# Editing an antibody against subtilisin inhibitor-like protein 12

The target was subtilisin inhibitor-like protein 12 from Streptomyces hygroscopicus.

Target sequence: SLYPASALVLTVGHGADAATAEVQRAVTLSCRPTPTGTHPAPAQACAELHSVGGALGLLRTGAEPGRMCTKEWRPITVTAEGVWDGRRVSYEHTFANNCFKNAAPTTVFEF

Starting antibody Fv: VH: EVQLVESGAEVKKPGSSVKVSCKASGGSLSNISISWVRQAPGQGLEWMGRILLSSGITRYAQKFQGRVTITADESTSTAYMELSSLRSEDTAVYYCARPPQRLSGFHLAYWGQGTTVTVSS VL: QSALTQPASVSGSLGQSVTISCTGTSSDVGNLLFVSWYQQHPGKAPNLMIYDTNRASGVSNRFSGSKSGNTASLTISGLQAEDEADYYCSSANRFRRIVFGGGTKLTVL

Folding the sequences together gives this model.
């Protein structure tokens, strides 16, 4: 069978935006027909993306309850590029520092 | 063949710390997580936390936040769990466990043999 | 203090079927995402039997898992003596942490 493609390249980098960040890690994530790729947890990441219909801006990026981070500015920018259900996706988000990124509840950028 | 081998049993005094190791071998070891689960005598399973081996990202159960530290040495494929400020109720068997990479991070398919930690005065 | 509730014990006779329930009791685990079932014999590490509703590799087809609403169920048919063990369910909570149920002791009569 033919499916609309749902496949992304995800990056984590040091820097304040996608254009200037120094990429530290990159993974692939394919969610159709089955979750796969180099992401450490493809099934959970794909389930999160399905729950928001591929709208990465709806992913929760705020810190989990009970996590405390300083507001030191050492930015980490995450990106997602590719397709979801055949439609182009281009997304970036910047955390103030690594503590905030690690405190975020989303699995999509947990790599 | 995936295997997880833990360090040997420990006897500790209250107020001290214990550090248990878990060496992973077999299968693909990149991008895997290692969870730690404990079981006190006659009690159920209790998830303590996990680490992603390659990135060092950790998540801890709220009950253990502040007392548990999970670390990893990717070059030796070894994870460590350190529990501080030990009390008698920390007497338990400590297991490491990992999910299969291709399924999800919440289905713990592979388990170590368990490390008995006894805390007594 | 577990957000997943299991009966403390169940029993059944050789050759019969039993069902062990696992119910989410808080908003944190109410949808039972990524459910697992583990079998544990005394002195041994847990063994993954069911992931979501699928049998793990090498697990007898006498073991099946199902889910309806906030309750997951493990059914063991054709009970054998070696099925006598403790059984635990687990789920991911809304903070993507693993939560175990309190465990169920199965006695085979």
């Amino acid at each position: 069978s033919l499916y609309p493609a749902s496949a992304l390249v995800l990056t984590v980098g040091h820097g304040a935006d996608a254009a200037t960040a120094e990429v530290q890690r990159a993974v692939t994530l394919s969610c159709r027909p089955t979750p796969t790729g180099t992401h450490p947890a493809p099934a959970q990441a794909c389930a999160e993306l399905h729950s928001v219909g591929g709208a990465l801006g709806l992913l929760r990026t705020g810190a989990e309850p009970g996590r405390m981070c300083t507001k030191e500015w050492r930015p980490i920018t995450v990106t997602a590029e590719g397709v979801w259900d055949g439609r182009r996706v281009s997304y970036e988000h910047t955390f103030a520092n690594n503590c905030f990124k690690n405190a975020a509840p989303t699995t999509v950028f947990e790599f | 063949e995936v295997q997880l081998v833990e360090s040997g049993a420990e006897v500790k005094k209250p107020g001290s710390s214990v550090k248990v190791s878990c060496k992973a071998s077999g299968g693909s070891l990149s991008n895997i997580s290692i969870s730690w689960v404990r079981q006190a005598p006659g009690q159920g399973l209790e998830w303590m936390g996990r680490i992603l081996l390659s990135s060092g990202i950790t998540r801890y159960a709220q009950k253990f936040q502040g007392r548990v530290t999970i670390t990893a040495d990717e070059s030796t494929s070894t994870a460590y769990m350190e529990l501080s400020s030990l009390r008698s109720e920390d007497t338990a068997v400590y297991y490491c466990a990992r999910p299969p990479q291709r399924l999800s991070g919440f289905h713990l398919a592979y388990w170590g043999q368990g490390t008995t930690v006894t805390v007594s005065s | 203090q577990s957000a997943l509730t299991q009966p403390a014990s169940v029993s059944g006779s050789l050759g019969q079927s039993v069902t062990i329930s696992c119910t989410g009791t808080s908003s944190d685990v109410g949808n039972l995402l990524f459910v697992s079932w583990y079998q544990q014999h005394p002195g041994k590490a847990p063994n993954l039997m069911i992931y979501d509703t699928n049998r793990a590799s090498g697990v007898s087809n006498r073991f099946s898992g199902s889910k309806s609403g906030n309750t997951a169920s493990l059914t063991i048919s054709g009970l054998q003596a070696e099925d006598e063990a403790d059984y635990y369910c687990s789920s991911a909570n809304r903070f993507r942490r693993i939560v175990f149920g309190g465990g169920t002791k199965l006695t085979v009569l």

Every structure and binding effect described here was computed, not measured.

## The CDR-H2, CDR-H3 and CDR-L3 loops

Round 1 edited the heavy chain (HC) and light chain (LC), each numbered sequentially: HC Leu103→Gly + HC Phe106→Ser + LC Arg96→Gly. The starting antibody, our first reference, could not be placed reliably on the target, so its contacts were unknown. Trimming these side chains was predicted to be harmless but no help. The placement stayed uncertain, and the reference was unchanged.

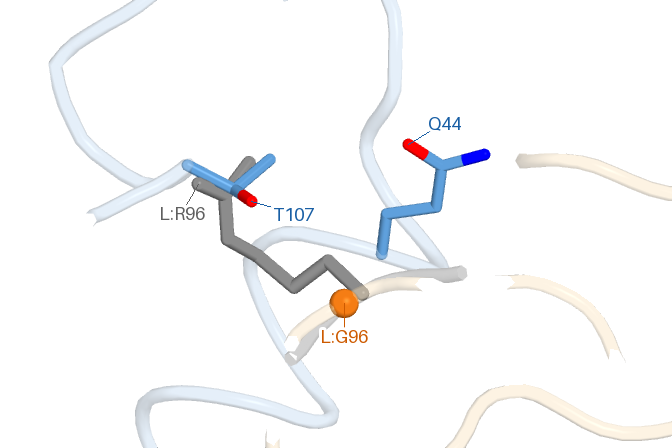
LC Arg96→Gly near target Gln44 and Thr107, with the old binder overlaid on the new pose, the old side chain gray, the new residue orange and target residues blue. Only one of the repeated predictions is pictured each time, with dashes for its possible hydrogen bonds; the description keeps to bonds found in a majority of the models.

Round 2 tried HC Ile57→Thr in CDR-H2, again with no known contacts. The variant was slightly inferior by the score and was dropped. No dependable structure emerged to explain why.

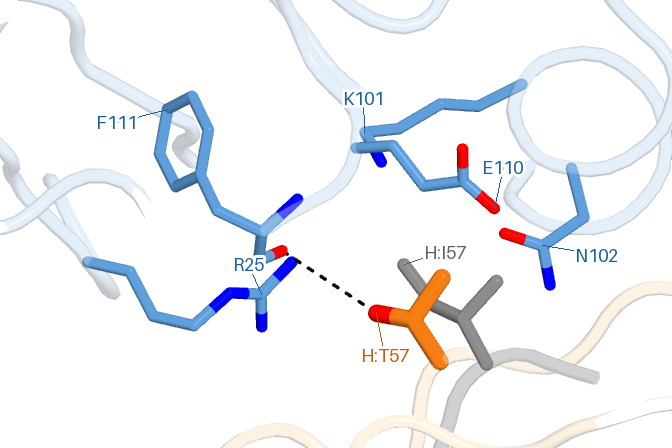
HC Ile57→Thr with target Arg25, Asn102, Glu110 and Phe111.

Round 3 combined HC Ile57→Thr + HC Gly105→Tyr + LC Arg96→Gly on the same unplaced antibody. This design was predicted to bind far more tightly and became the reference. In a now well-defined pose, HC Tyr105 lay against target Ala41, Gln44 and Glu110. It hydrogen-bonded to the Glu110 backbone, while its own backbone bonded to Gln44. HC Thr57 bonded to the backbone of target Phe111, and LC Gly96 grazed target Pro105. The tyrosine plausibly supplied an anchor, but it was never introduced alone, so the credit belongs to the combination.

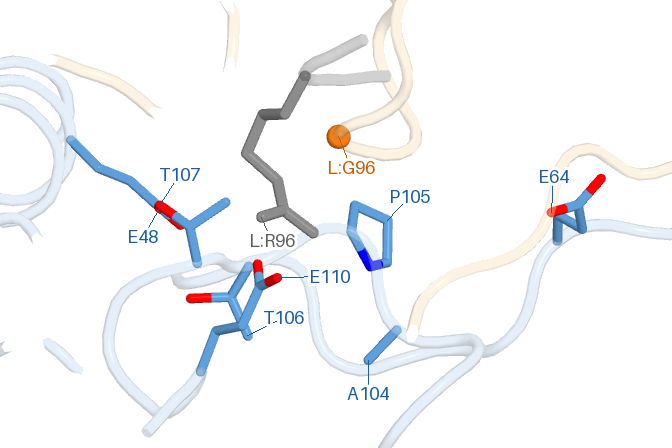
LC Arg96→Gly with target Glu64, Pro105, Thr107 and Glu110.

## Around target Gln44 and Glu110

Round 4 made HC Tyr105→Leu + HC His107→Tyr, replacing that tyrosine and a histidine with no lasting target contact. The pair was predicted to be harmful and was discarded. HC Leu105 still met target Ala41 and Gln44 but not Glu110, and HC Tyr107 found no steady partner. Leucine lacks both ring and hydroxyl, which may explain the decline.

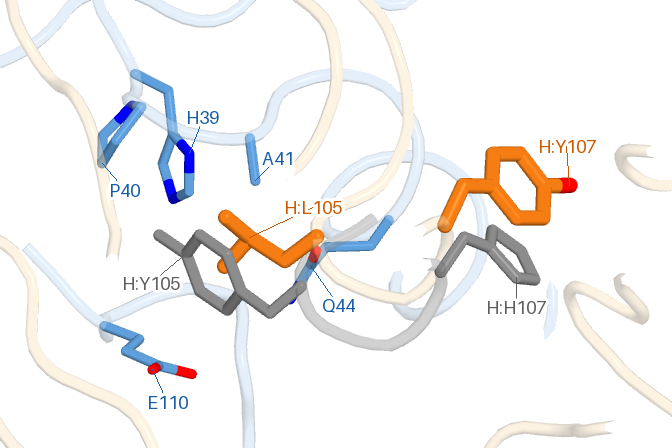
HC Tyr105→Leu + HC His107→Tyr with target Pro40, Ala41, Gln44 and Glu110.

In round 5 came HC Leu52→Asn + HC Leu103→Gly. The first leucine had rested on target Glu110 and Phe111, while the second only brushed Ala41. The result was about level by the score, so the reference stood. HC Asn52 made no stable contact, and the antibody shifted, giving up contacts at target Arg25 and Phe111 while adding others at Arg67 and Asn102. Those changes may have cancelled out.

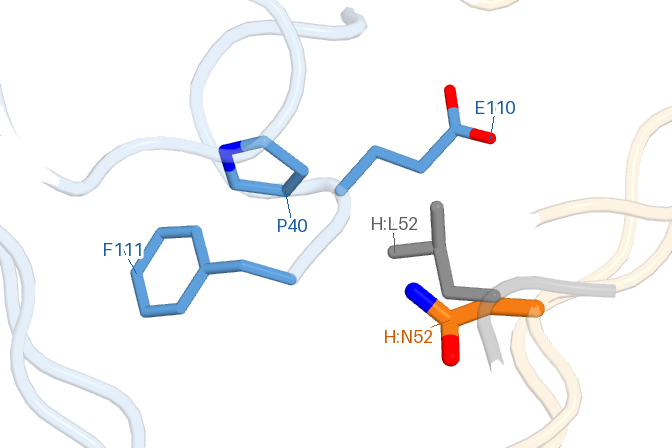
HC Leu52→Asn with target Pro40, Glu110 and Phe111.

## CDR-L3 and the target's Arg60 to Arg67 loop

Round 6 tested HC Ser104→His + LC Arg97→Val. The serine had sat against target Gln44, and the arginine had formed a salt bridge with target Glu64, close to the like-charged Arg67. The variant was predicted to bind far more weakly and was rejected. It no longer had a reliable pose. Crowding by histidine or removal of the charge pair could each have been responsible.

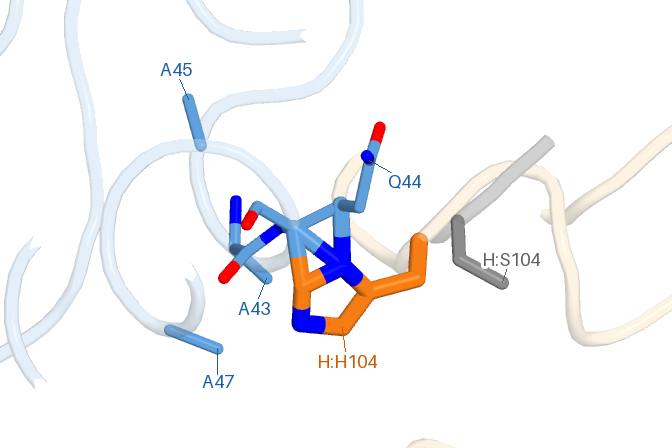
HC Ser104→His with target Ala43, Gln44, Ala45 and Ala47.

Round 7, LC Arg94→Gly + LC Arg97→Tyr, replaced an arginine near the positive target Arg60 along with the one paired to Glu64. It was far inferior by the score and was set aside. Again the placement became uncertain. This round and the previous one both removed LC Arg97, suggesting that its salt bridge mattered, though neither isolated it.

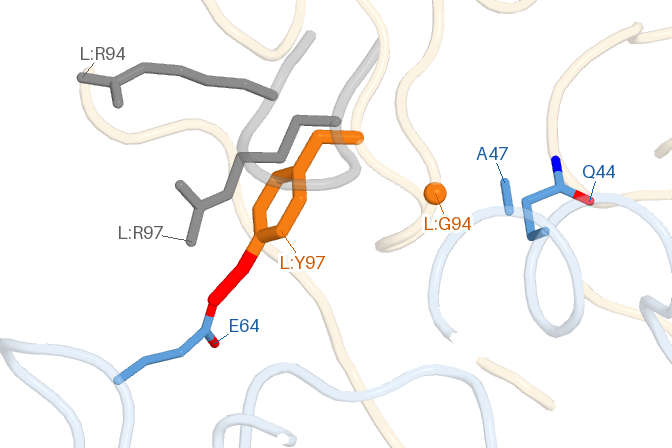
LC Arg94→Gly + LC Arg97→Tyr with target Gln44, Ala47 and Glu64, the old binder overlaid on the new pose.

Round 8 introduced LC Arg94→Gln + LC Phe95→Trp. The arginine had neighboured target Arg60, and the phenylalanine had covered target Glu64, Pro65 and Pro105. These edits were predicted to be helpful and entered the reference. LC Gln94 lay against target Ala47 and Glu48 and bonded through its backbone to Thr107. LC Trp95 hydrogen-bonded to target Glu48 and leaned on Arg60. Less charge repulsion may have contributed, as may a larger ring able to donate a hydrogen bond.

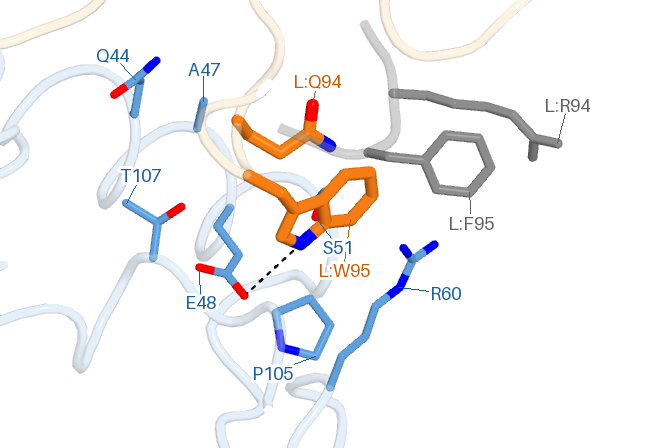
LC Arg94→Gln + LC Phe95→Trp with target Ala47, Glu48, Arg60 and Thr107, the old binder overlaid on the new pose.

## Beside target Arg67, Asn102 and Arg60

Round 9 made a single edit, HC Thr58→Leu, at a residue that had hydrogen-bonded to target Arg67. The design was predicted to bind more tightly and took over as the reference. The leucine only skimmed target Asn102, while elsewhere LC Gln94 gained a hydrogen bond to target Arg60. The local contacts do not explain the gain.

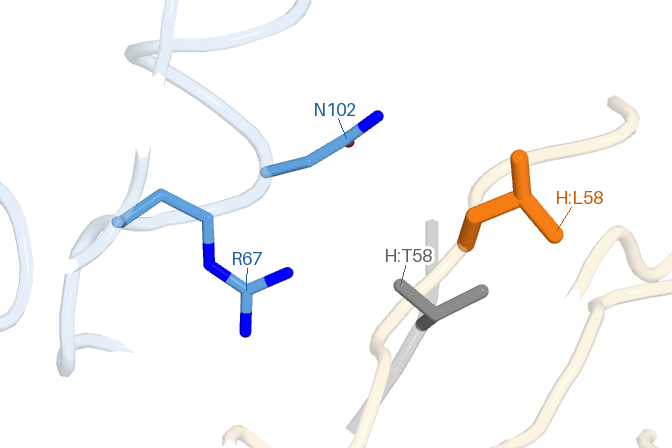
HC Thr58→Leu with target Arg67 and Asn102.

Round 10 paired HC Leu103→Gly + LC Gln94→Arg. By then the leucine shared a backbone hydrogen bond with target Gln44, and the glutamine bonded to target Arg60. Slightly superior by the score, this design became the reference. HC Gly103 lightly touched target Pro40 and Ala41, and HC Ser104 gained a hydrogen bond to Gln44, perhaps because glycine let the loop adjust. The restored LC Arg94 bonded through its backbone to target Arg60 despite their like charges, which weakens the repulsion explanation for round 8.

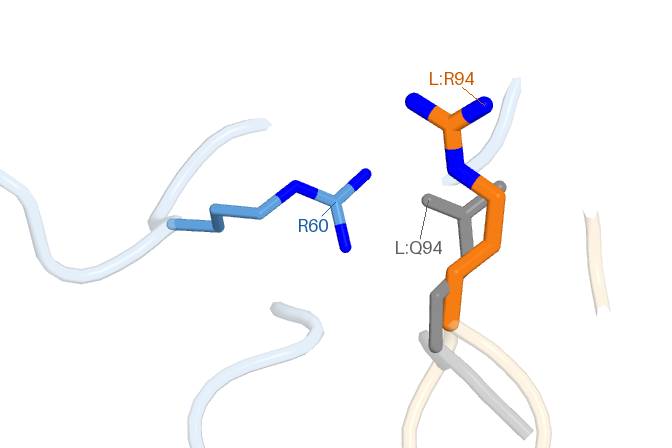
LC Gln94→Arg beside target Arg60.

## Facing target Glu110 and Pro105

Round 11 tried HC Arg50→Asn, where the arginine had formed a salt bridge with target Glu110. The edit was predicted to be very harmful and was not kept. No trustworthy pose remained. A short, neutral asparagine cannot replace that charge pair, which probably helped hold the antibody in place.

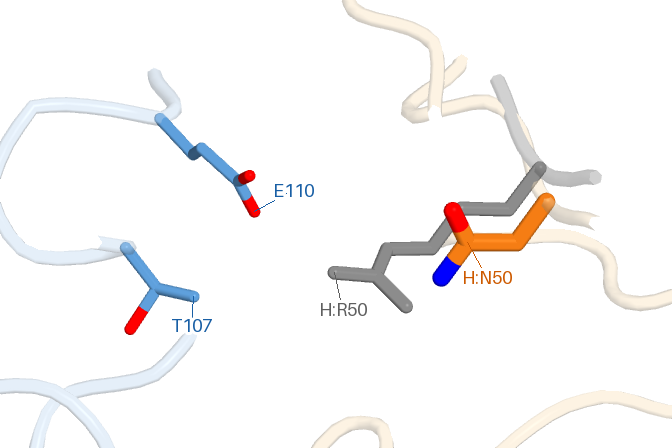
HC Arg50→Asn with target Thr107 and Glu110.

Round 12 replaced aromatic residues with LC Phe34→Thr + LC Trp95→Leu. The phenylalanine had rested on target Gln44, and in the current reference the tryptophan spanned target Glu64, Pro65 and Pro105. Much weaker binding was predicted, so the reference held. LC Thr34 hydrogen-bonded to target Gln44, LC Leu95 retained only Pro105, and the antibody moved, losing the bond between HC Thr57 and target Phe111. The smaller side chains probably covered too little surface.

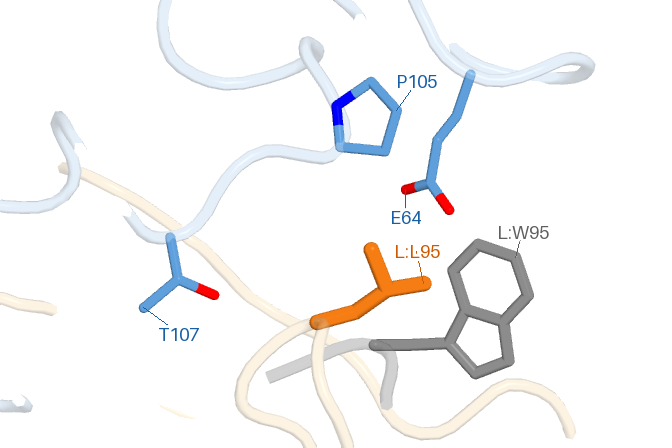
LC Trp95→Leu with target Glu64, Pro105 and Thr107, the old binder overlaid on the new pose.

Round 13 tested HC Leu52→Tyr + LC Trp95→Val, changing the leucine on target Glu110 and Phe111 and the same tryptophan. The variant was far inferior by the score and was dropped. HC Tyr52 reached target Pro40 and hydrogen-bonded to Glu110, but LC Val95 touched only Pro105. In the shifted pose, HC Gln62 also let go of target Glu64 and Pro65. Losing the broad ring is a likely cause, although the tyrosine may share the blame.

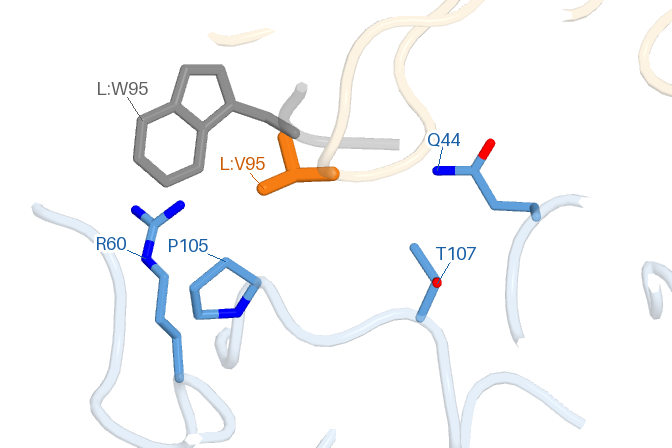
LC Trp95→Val with target Gln44, Arg60, Pro105 and Thr107, the old binder overlaid on the new pose.

## The target loops at Gly37 and Glu64

Round 14 made HC Arg102→Leu + LC Arg94→Asp. HC Arg102 had bonded to the backbone of target Gly37 and lain against Pro42, while LC Arg94 had bonded to target Arg60. The design was predicted to bind more weakly and was passed over. The leucine kept Pro42 but lost Gly37, and the aspartate kept the backbone bond to Arg60 without forming a salt bridge. Reversing the charge apparently did not make up for the lost contacts, which included those of HC Gln62 with target Glu64 and HC Gln65 with target Gly66.

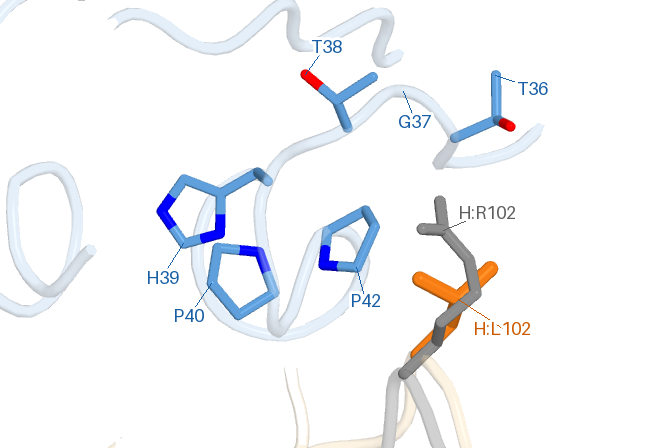
HC Arg102→Leu with target Gly37, Thr38, Pro40 and Pro42.

Round 15 tried LC Trp95→Arg alone, replacing the ring over target Glu64, Pro65 and Pro105. This was predicted to be strongly harmful and was rejected. The arginine formed a salt bridge with Glu64 but left both prolines, and HC Gln62 and Gln65 lost their bonds to the target backbone. As the leucine and valine variants had hinted, this site seems to need a broad aromatic surface, for which a new charge pair was no substitute.

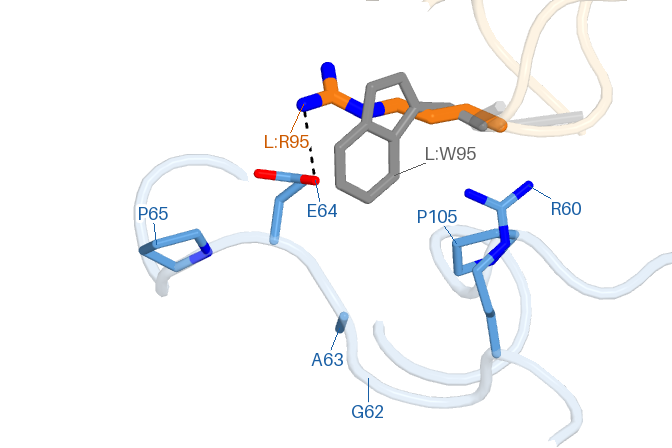
LC Trp95→Arg with target Arg60, Glu64, Pro65 and Pro105.

## The whole interface

The best design was the reference from round 10, predicted to bind far more tightly than the start. It carried HC Ile57→Thr + HC Thr58→Leu + HC Leu103→Gly + HC Gly105→Tyr + LC Phe95→Trp + LC Arg96→Gly.

Final sequence: VH: EVQLVESGAEVKKPGSSVKVSCKASGGSLSNISISWVRQAPGQGLEWMGRILLSSGTLRYAQKFQGRVTITADESTSTAYMELSSLRSEDTAVYYCARPPQRGSYFHLAYWGQGTTVTVSS VL: QSALTQPASVSGSLGQSVTISCTGTSSDVGNLLFVSWYQQHPGKAPNLMIYDTNRASGVSNRFSGSKSGNTASLTISGLQAEDEADYYCSSANRWGRIVFGGGTKLTVL

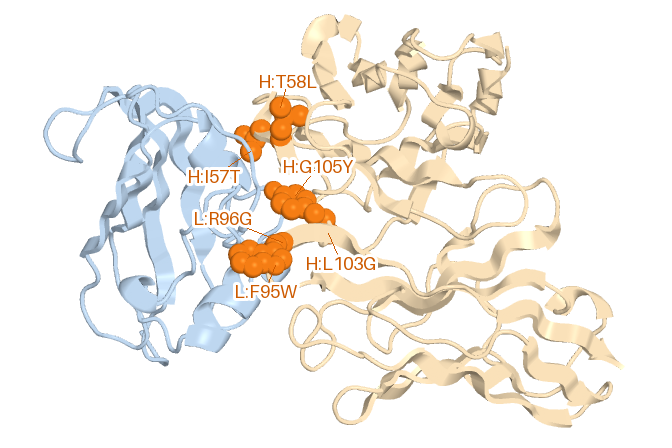
The final complex, with the target pale blue, the binder pale orange and side chains that differ from the start as orange spheres.

The predictions favor a binder that surrounds target Glu110, with salt bridges from HC Arg50 and Arg59, a tyrosine at HC 105 reaching across to Gln44, and a threonine at HC 57 bonding to the Phe111 backbone. They also favor a large aromatic at LC 95 over target Glu64, Pro65 and Pro105, with a positive LC Arg97 paired to Glu64. Single edits support HC Arg50 and LC Trp95 most directly, along with leucine at HC 58, whose benefit remains unexplained. The case for HC Tyr105, HC Arg102, a small HC Ser104, LC Phe34 and LC Arg97 rests on combined edits.

HC 103 tolerated glycine, and LC 94 accepted glutamine or arginine. The changes to avoid, by these predictions, are neutralizing HC Arg50 or LC Arg97 and trading the aromatic contacts for smaller or charged side chains, even when the trade offers a new hydrogen bond or salt bridge.